Student: The target is the Fahrmivirus coat protein: MALTVNAKSYVADGFDVNSVRFQGPANTTTVVDRLIQKKTDAKPTALFSGLVRFMVKLTRTHTLTGAKTDTANSTVDINIARPVGISDADSDALVADLGAYIASSAFKTALKTGQTNG

The starting binder is a nanobody: EVQLVESGGGLVQAGGSLRLSCAASGFTVSNDMMTWYRQAPGKEREWVAAINTKGGTLYADSVKGRFTISRDNSKNTVYLQMNSLKPEDTAVYYCNVVLKDSYGKLYQYWGQGTQVTVSS

Folding the sequences together gives this model.
């Protein structure tokens, strides 16, 4: 089992009931390059069919300059809660909109400068 | 030396069954996740089933309920029991392991493959 993430191969090295762990090409005993996928089943009630949750967590070790430590980790956490019964088209559109924003120059600049004023 | 040797493929009619074996040497099958893949002519290789170190299993949707992965630690062998076979299951089946070196770098190892042909 493997994922292709921006031309990099993330290879599964373990799994549990609702999760799979993938390791990327930069991963070593001291450098983290890891992606975890996890799902949570919906909990329906009498009035609502519930939300299915899907999580992605990417963790990477960086070499730092001008900081108190030589290395530290970044994490990216994506949590998507989708109602039971959502159409495939609506689900795809939701993910496409967020993906386009994250890839945009506006997002990258806001992230680097800490500006939240659009 | 790490080796994986698949066997048990053949020609079978639709609705039939086959059991594939993957004999491993150079590592212990219970210490690592083991995976079956398949590749049909003109298609990309796809994963089929996996077994983790605790004996937990995971299946591709296309084979769920029809295929069963298992392990016999005394023989250092992984199996794929294939039931209710369909023509679309026709492929070369490969056994795979991912091992780590002492630096944590991953290496994939593949067997030679065994042909499964399902006639209608």
């Amino acid at each position: 089992m493997a994922l292709t993430v921006n031309a990099k191969s993330y290879v599964a090295d373990g799994f549990d009931v609702n999760s799979v762990r993938f390791q990327g090409p930069a991963n070593t005993t001291t450098v983290v390059d890891r992606l975890i996928q996890k799902k949570t089943d919906a909990k329906p009630t009498a009035l609502f069919s519930g939300l299915v949750r899907f999580m992605v967590k990417l963790t990477r070790t960086h070499t730092l300059t001008g900081a108190k430590t030589d290395t530290a980790n970044s994490t990216v956490d994506i949590n998507i809660a989708r109602p039971v019964g959502i159409s495939d088209a609506d689900s795809d559109a939701l993910v496409a909109d967020l993906g386009a924003y994250i890839a945009s120059s506006a997002f990258k600049t806001a992230l680097k400068t800490g500006q939240t004023n659009g | 030396e790490v080796q994986l040797v698949e066997s048990g493929g053949g020609l079978v009619q639709a609705g039939g069954s086959l059991r594939l074996s993957c004999a491993a040497s150079g590592f212990t099958v219970s210490n690592d996740m083991m995976t079956w893949y398949r590749q049909a002519p003109g298609k990309e290789r796809e994963w089929v089933a996996a077994i983790n170190t605790k004996g937990g299993t995971l299946y591709a949707d296309s084979v769920k309920g029809r295929f069963t992965i298992s392990r016999d630690n005394s023989k250092n062998t992984v199996y794929l029991q294939m039931n209710s076979l369909k023509p679309e299951d026709t492929a070369v089946y490969y056994c795979n392991v991912v091992l780590k070196d002492s630096y944590g770098k991953l290496y994939q190892y593949w067997g030679q493959g065994t042909q499964v042909t399902v006639s209608s």

How does it sit?

Tutor: Numbering sequentially along each chain, binder Met33 in CDR1 and Ala50, Asn52 and Leu58 in CDR2 surround target Phe15, a strand residue whose backbone hydrogen-bonds to Asn52. Leu58 and framework residues Tyr37 and Trp47 hold target Met1. In CDR3, Val98 meets target Val11, Lys100 forms a salt bridge with target Asp13, Tyr103 hydrogen-bonds to target Thr29, and Leu106 rests on target Gln23. Every structure and effect here is computed, with no experimental confirmation.

Student: Call the best design so far the template. What is expected of binder mutation Leu58Phe?

Tutor: Binding is likely to be greatly impaired. Leucine lies against target Met1 and Phe15, whereas the mutant cannot be placed reliably. A rigid aromatic ring may crowd that space.

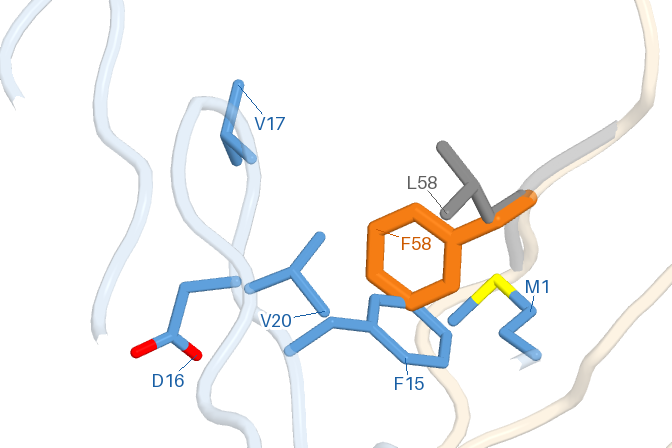
Leu58Phe is overlaid on the earlier pose, with the old side chain gray, the new one orange, and target residues including Met1 and Phe15 blue. Each close-up shows one of several predicted models, with close polar atoms joined by dashes; the text follows the consensus of the predictions, so the two can differ.

Student: Does Tyr103Phe with Gly104Arg outperform the template?

Tutor: No, it is predicted to underperform. Binder Tyr103 bonds to target Thr29 backbone to backbone, and Gly104 skims that target loop. Arginine might fit poorly there, but the mutant's placement is uncertain and neither mutation is isolated.

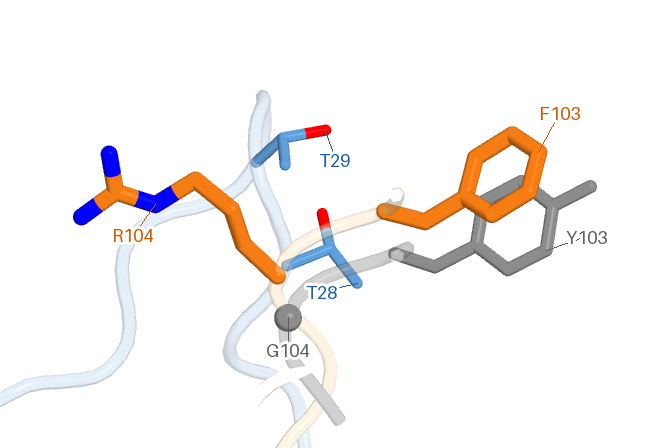
Gly104Arg and Tyr103Phe are shown with target Thr28 and Thr29.

Student: Does Leu58Tyr with Ser102Asn leave binding intact?

Tutor: No, predicted binding falls sharply, with no dependable pose. Binder Ser102 only grazes target Thr29, so I suspect the ring at 58, beside target Met1 and Phe15, as with phenylalanine.

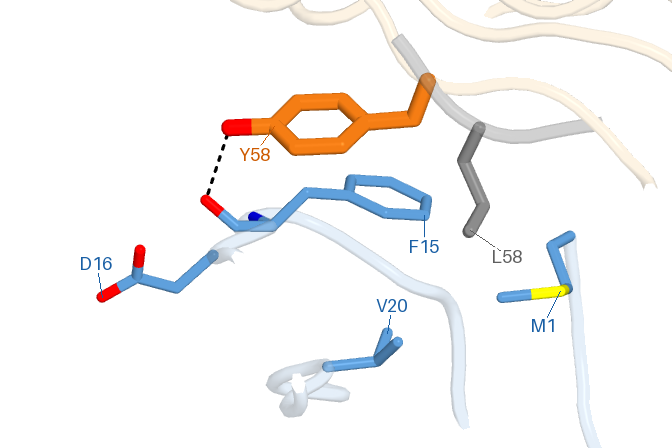
Leu58Tyr is shown with target Met1, Phe15, Asp16 and Val20.

Student: Is binding increased, decreased or unchanged by Gly56Leu?

Tutor: Increased, in the prediction, and this mutant becomes the template. Glycine in CDR2 hardly reaches target Phe15, while leucine lies across target Phe15, Asp16 and Val17. It probably helps by burying more nonpolar surface beside the existing contact.

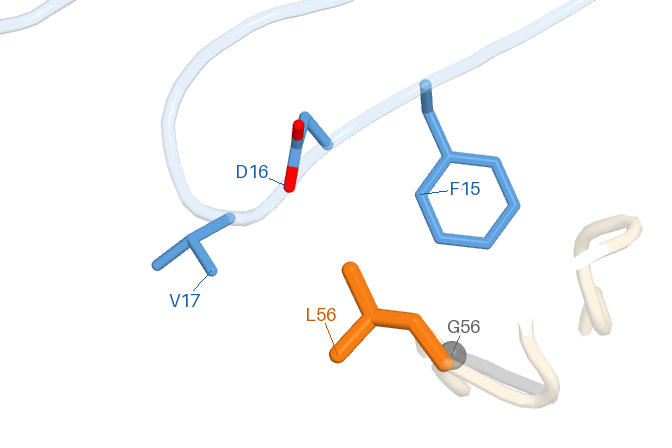
Gly56Leu is shown with target Phe15, Asp16 and Val17.

Student: Does the nanobody bind better with Leu58Ile?

Tutor: No, it is predicted to bind about the same, so leucine stays. Isoleucine is similarly sized and nonpolar, and keeps the contacts with target Met1 and Phe15.

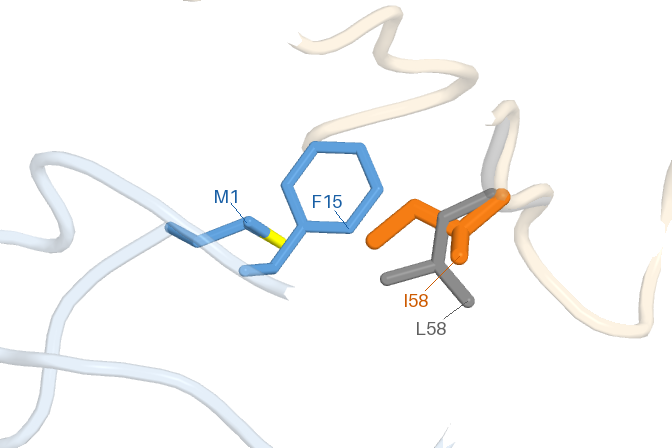
Leu58Ile is shown with target Met1 and Phe15.

Student: Good or bad for binding: Ile51Lys, Leu56Asn and Ser102Asp together?

Tutor: Bad, by the prediction, and the pose is uncertain. Binder Ile51 and Ser102 have little contact to lose, but Leu56 covers target Phe15 through Val17. Polar asparagine may suit that patch less, though either new charge could also contribute.

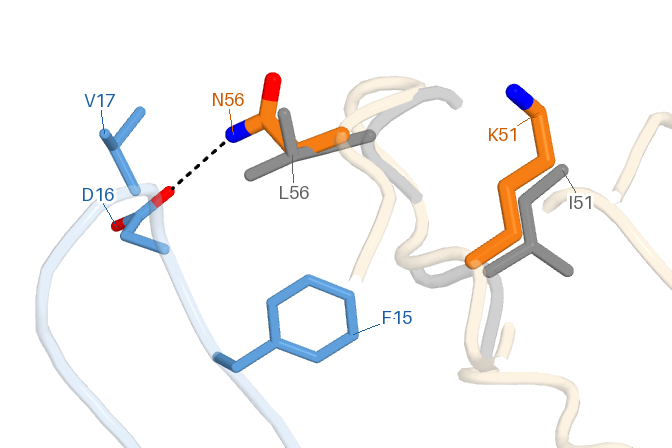
Leu56Asn and Ile51Lys are shown with target Phe15, Asp16 and Val17.

Student: What should I expect from Asn52Gln, Thr57Gly and Leu106Tyr?

Tutor: Binding is likely to be far weaker, and no trustworthy pose emerges. Longer glutamine could misplace the hydrogen bond to target Phe15. Glycine, replacing a threonine with little target contact, could loosen CDR2, and tyrosine could crowd target Gln23. These possibilities cannot be separated.

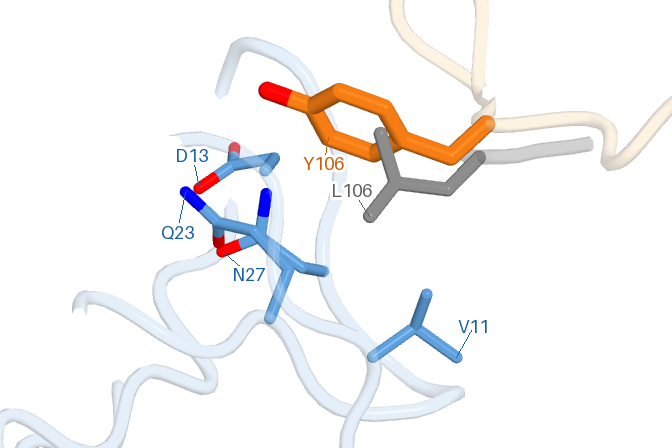
Leu106Tyr is overlaid on the earlier pose beside target Val11, Asp13, Gln23 and Asn27.

Student: Does Val98Pro with Tyr103Arg outperform the template?

Tutor: Yes, it is predicted to, and both mutations carry forward. Binder position 98 shifts its contact from target Val11 to Asp13, while binder Leu106 picks up Val11. Arginine keeps the bond to target Thr29, which uses only backbone atoms. Proline may shape CDR3 favorably, but this pair alone cannot assign credit.

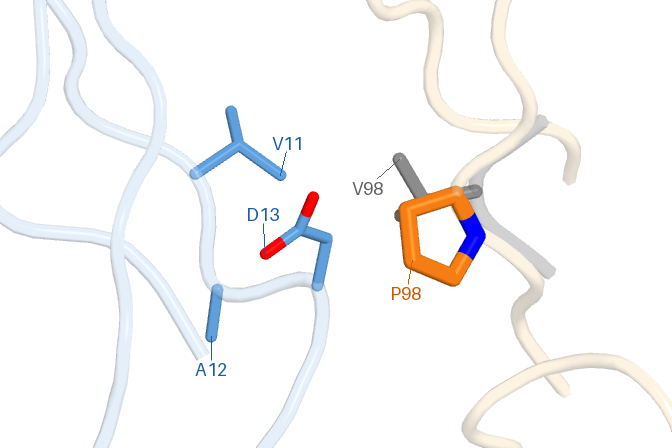
Val98Pro is shown with target Val11, Ala12 and Asp13.

Student: Does Ala50Phe leave binding intact?

Tutor: No, it severely impairs predicted binding. Alanine's methyl group sits directly against target Phe15, probably leaving no room for a ring. The mutant has no reliable placement to confirm that.

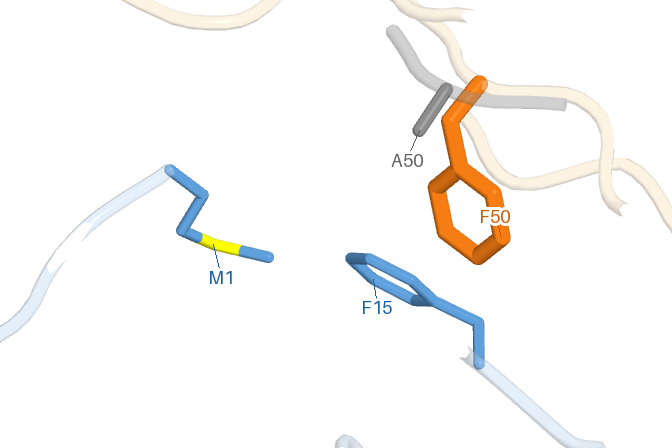
Ala50Phe is shown with target Met1 and Phe15.

Student: How would you classify the effect of Asn52Thr?

Tutor: Predicted binding is greatly decreased, and the pose is unresolved. Asparagine both touches target Phe15 and hydrogen-bonds to its backbone. Threonine is polar too, but shorter and branched, so it may not reach the same partner.

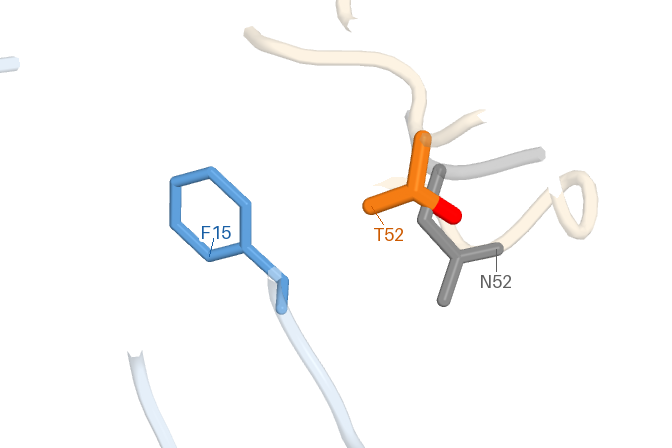
Asn52Thr is shown with target Phe15.

Student: Is binding better with Met33Phe, Ala50Leu and Pro98Phe?

Tutor: No, it is predicted to be much worse. In the template, binder Met33 follows target Ala12 through Phe15, Ala50 meets target Phe15, and Pro98 meets target Asp13. Three bulkier residues probably overfill this face, though there is no credible pose to inspect.

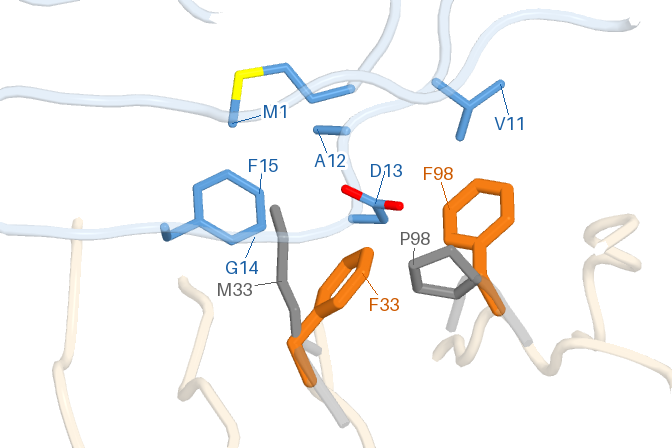
Met33Phe and Pro98Phe are shown with target Met1 and Val11 through Phe15.

Student: Good or bad: Ala50Ser with Gly104Asp?

Tutor: Very bad for predicted binding. Serine still touches target Phe15, and aspartate lies against target Thr28 and Thr29, which glycine only brushed. Target Asp13 trades its contact with binder Pro98 for a salt bridge with binder Lys100, absent from the current template. These contacts don't explain the loss, though burying a hydroxyl against a nonpolar ring may be costly.

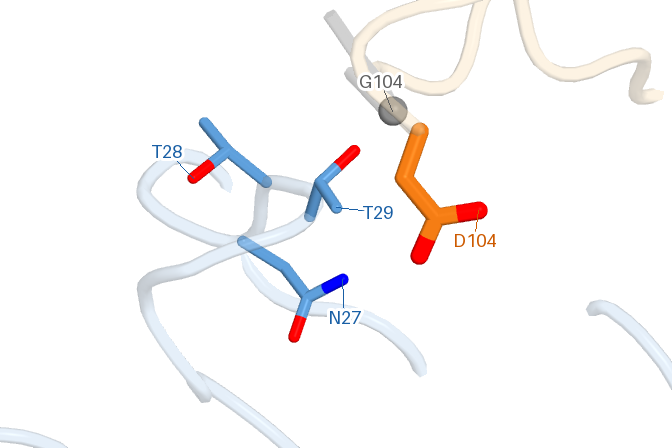
Gly104Asp is shown with target Asn27, Thr28 and Thr29.

Student: What is the expected outcome of Met33Leu, Asn52Leu and Lys100Tyr?

Tutor: Binding is likely to be heavily impaired, with no clear pose. Binder Lys100 makes only glancing contacts in this template, whereas Met33 and Asn52 both hold target Phe15. Leucine's side chain cannot supply asparagine's hydrogen bond, one plausible cause among the three changes.

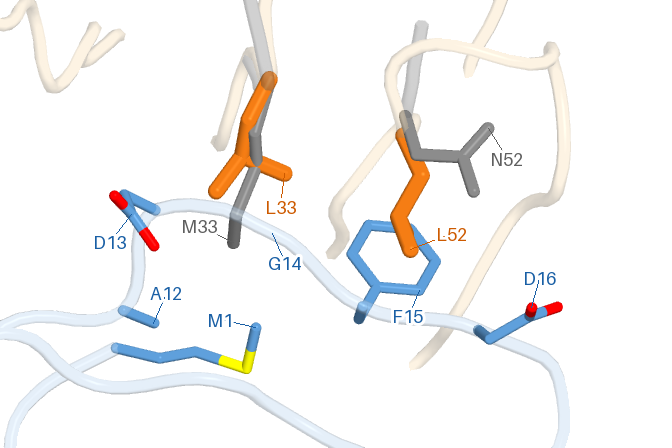
Met33Leu and Asn52Leu are overlaid on the earlier pose beside target Met1 and Ala12 through Asp16.

Student: Does the mutant with Met33Phe, Arg103Asn and Gly104Thr outperform the template?

Tutor: No, it is predicted to fall far short. Phenylalanine keeps methionine's contacts and adds target Met1, asparagine retains the backbone bond, and threonine hydrogen-bonds to the backbone of target Thr28 and Thr29. Binder Lys100 pairs with target Asp13 but nears the similarly charged target Arg21, and binder Pro98 leaves Asp13. Repulsion or crowding may outweigh the added contacts.

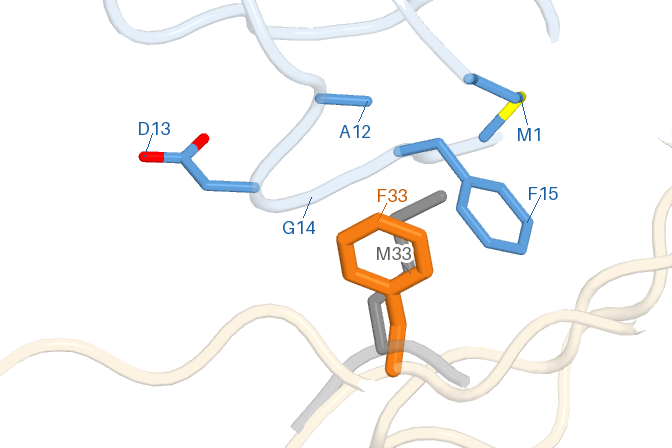
Met33Phe is shown with target Met1 and Ala12 through Phe15.

Student: Do Met33Tyr, Ser102Asn and Arg103Thr leave binding intact?

Tutor: No, modelled binding drops steeply. Tyrosine hydrogen-bonds to the backbone of target Met1 but gives up target Gly14. Binder Leu58 loses Met1, and target Asp13 again exchanges binder Pro98 for Lys100. Contacts at binder 102 and 103 are unchanged, so the ring at 33 may be disturbing its neighbors.

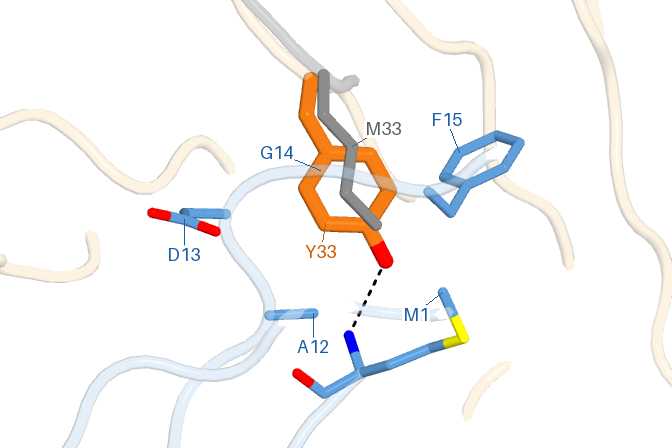
Met33Tyr is shown with target Met1 and Ala12 through Phe15.

Student: Do Thr35Asp, Leu58Met and Leu106Ile increase binding, decrease it or leave it unchanged?

Tutor: They increase predicted binding, and all three enter the template. Threonine in CDR1 had no consistent contact, while aspartate touches target Met1 and hydrogen-bonds to its backbone, perhaps favored by a positive amino terminus. Flexible methionine keeps target Met1 and Phe15 and reaches Val20. Isoleucine retains target Val11, Asp13 and Gln23. Binder Lys100 regains its salt bridge as Pro98 eases off Asp13. No single mutation can claim the gain.

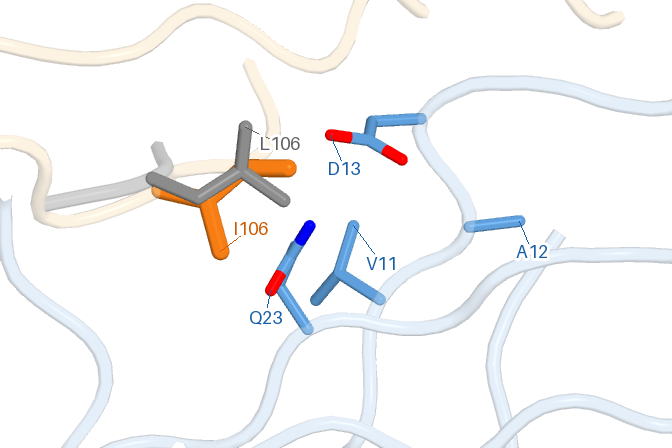
Leu106Ile is shown with target Val11, Ala12, Asp13 and Gln23.

Student: Does the nanobody bind better with Pro98Val?

Tutor: No, it is predicted to bind worse, so proline stays. Valine rests on target Val11, which proline only skims, yet binder Asp35 loses its packing against target Met1 and binder Ile106 loses target Asp13. Proline's value here probably lies in positioning other residues.

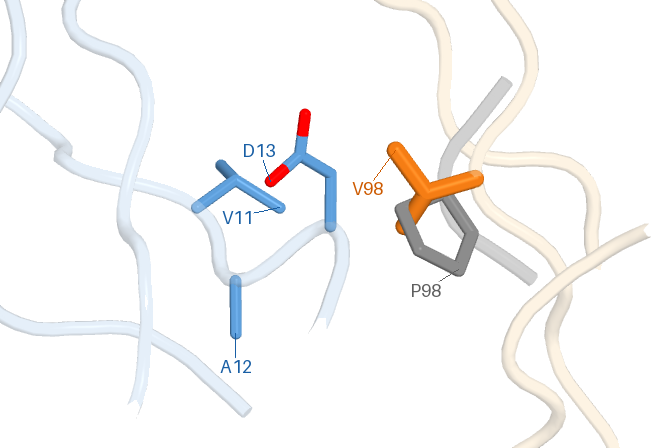
Pro98Val is shown with target Val11, Ala12 and Asp13.

Student: Which design is best overall?

Tutor: The one carrying Thr35Asp, Gly56Leu, Leu58Met, Val98Pro, Tyr103Arg and Leu106Ile. It is predicted to bind far better than the start, with moderate confidence in its interface. Its sequence is: EVQLVESGGGLVQAGGSLRLSCAASGFTVSNDMMDWYRQAPGKEREWVAAINTKGLTMYADSVKGRFTISRDNSKNTVYLQMNSLKPEDTAVYYCNVPLKDSRGKIYQYWGQGTQVTVSS

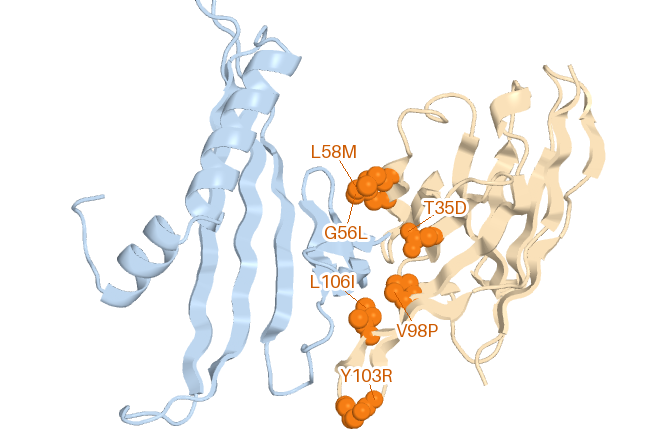
The final complex shows the target in pale blue and the binder in pale orange, with side chains that differ from the start as orange spheres.

Student: What does this target want from a binder?

Tutor: The predictions favor a close, mostly nonpolar fit around target Phe15: binder Met33, small Ala50, hydrogen-bonding Asn52, Leu56, and a nonaromatic hydrophobic residue at 58. Target Met1 is held by hydrogen bonds from binder Asp35 and Tyr37 and by packing from Trp47 and Met58.

In CDR3 they favor proline at 98, with Lys100 near target Asp13 and an aliphatic residue at 106 over target Val11 and Gln23. Binder 103 reaches target Thr29 through its backbone with varied side chains.

They argue against aromatic rings at binder 58, bulk at 50 and replacing Asn52. Serine at 50 and replacements of Met33 or Gly104 also fare poorly, though only combined mutants provide that evidence. Extra contacts alone do not ensure better predicted binding.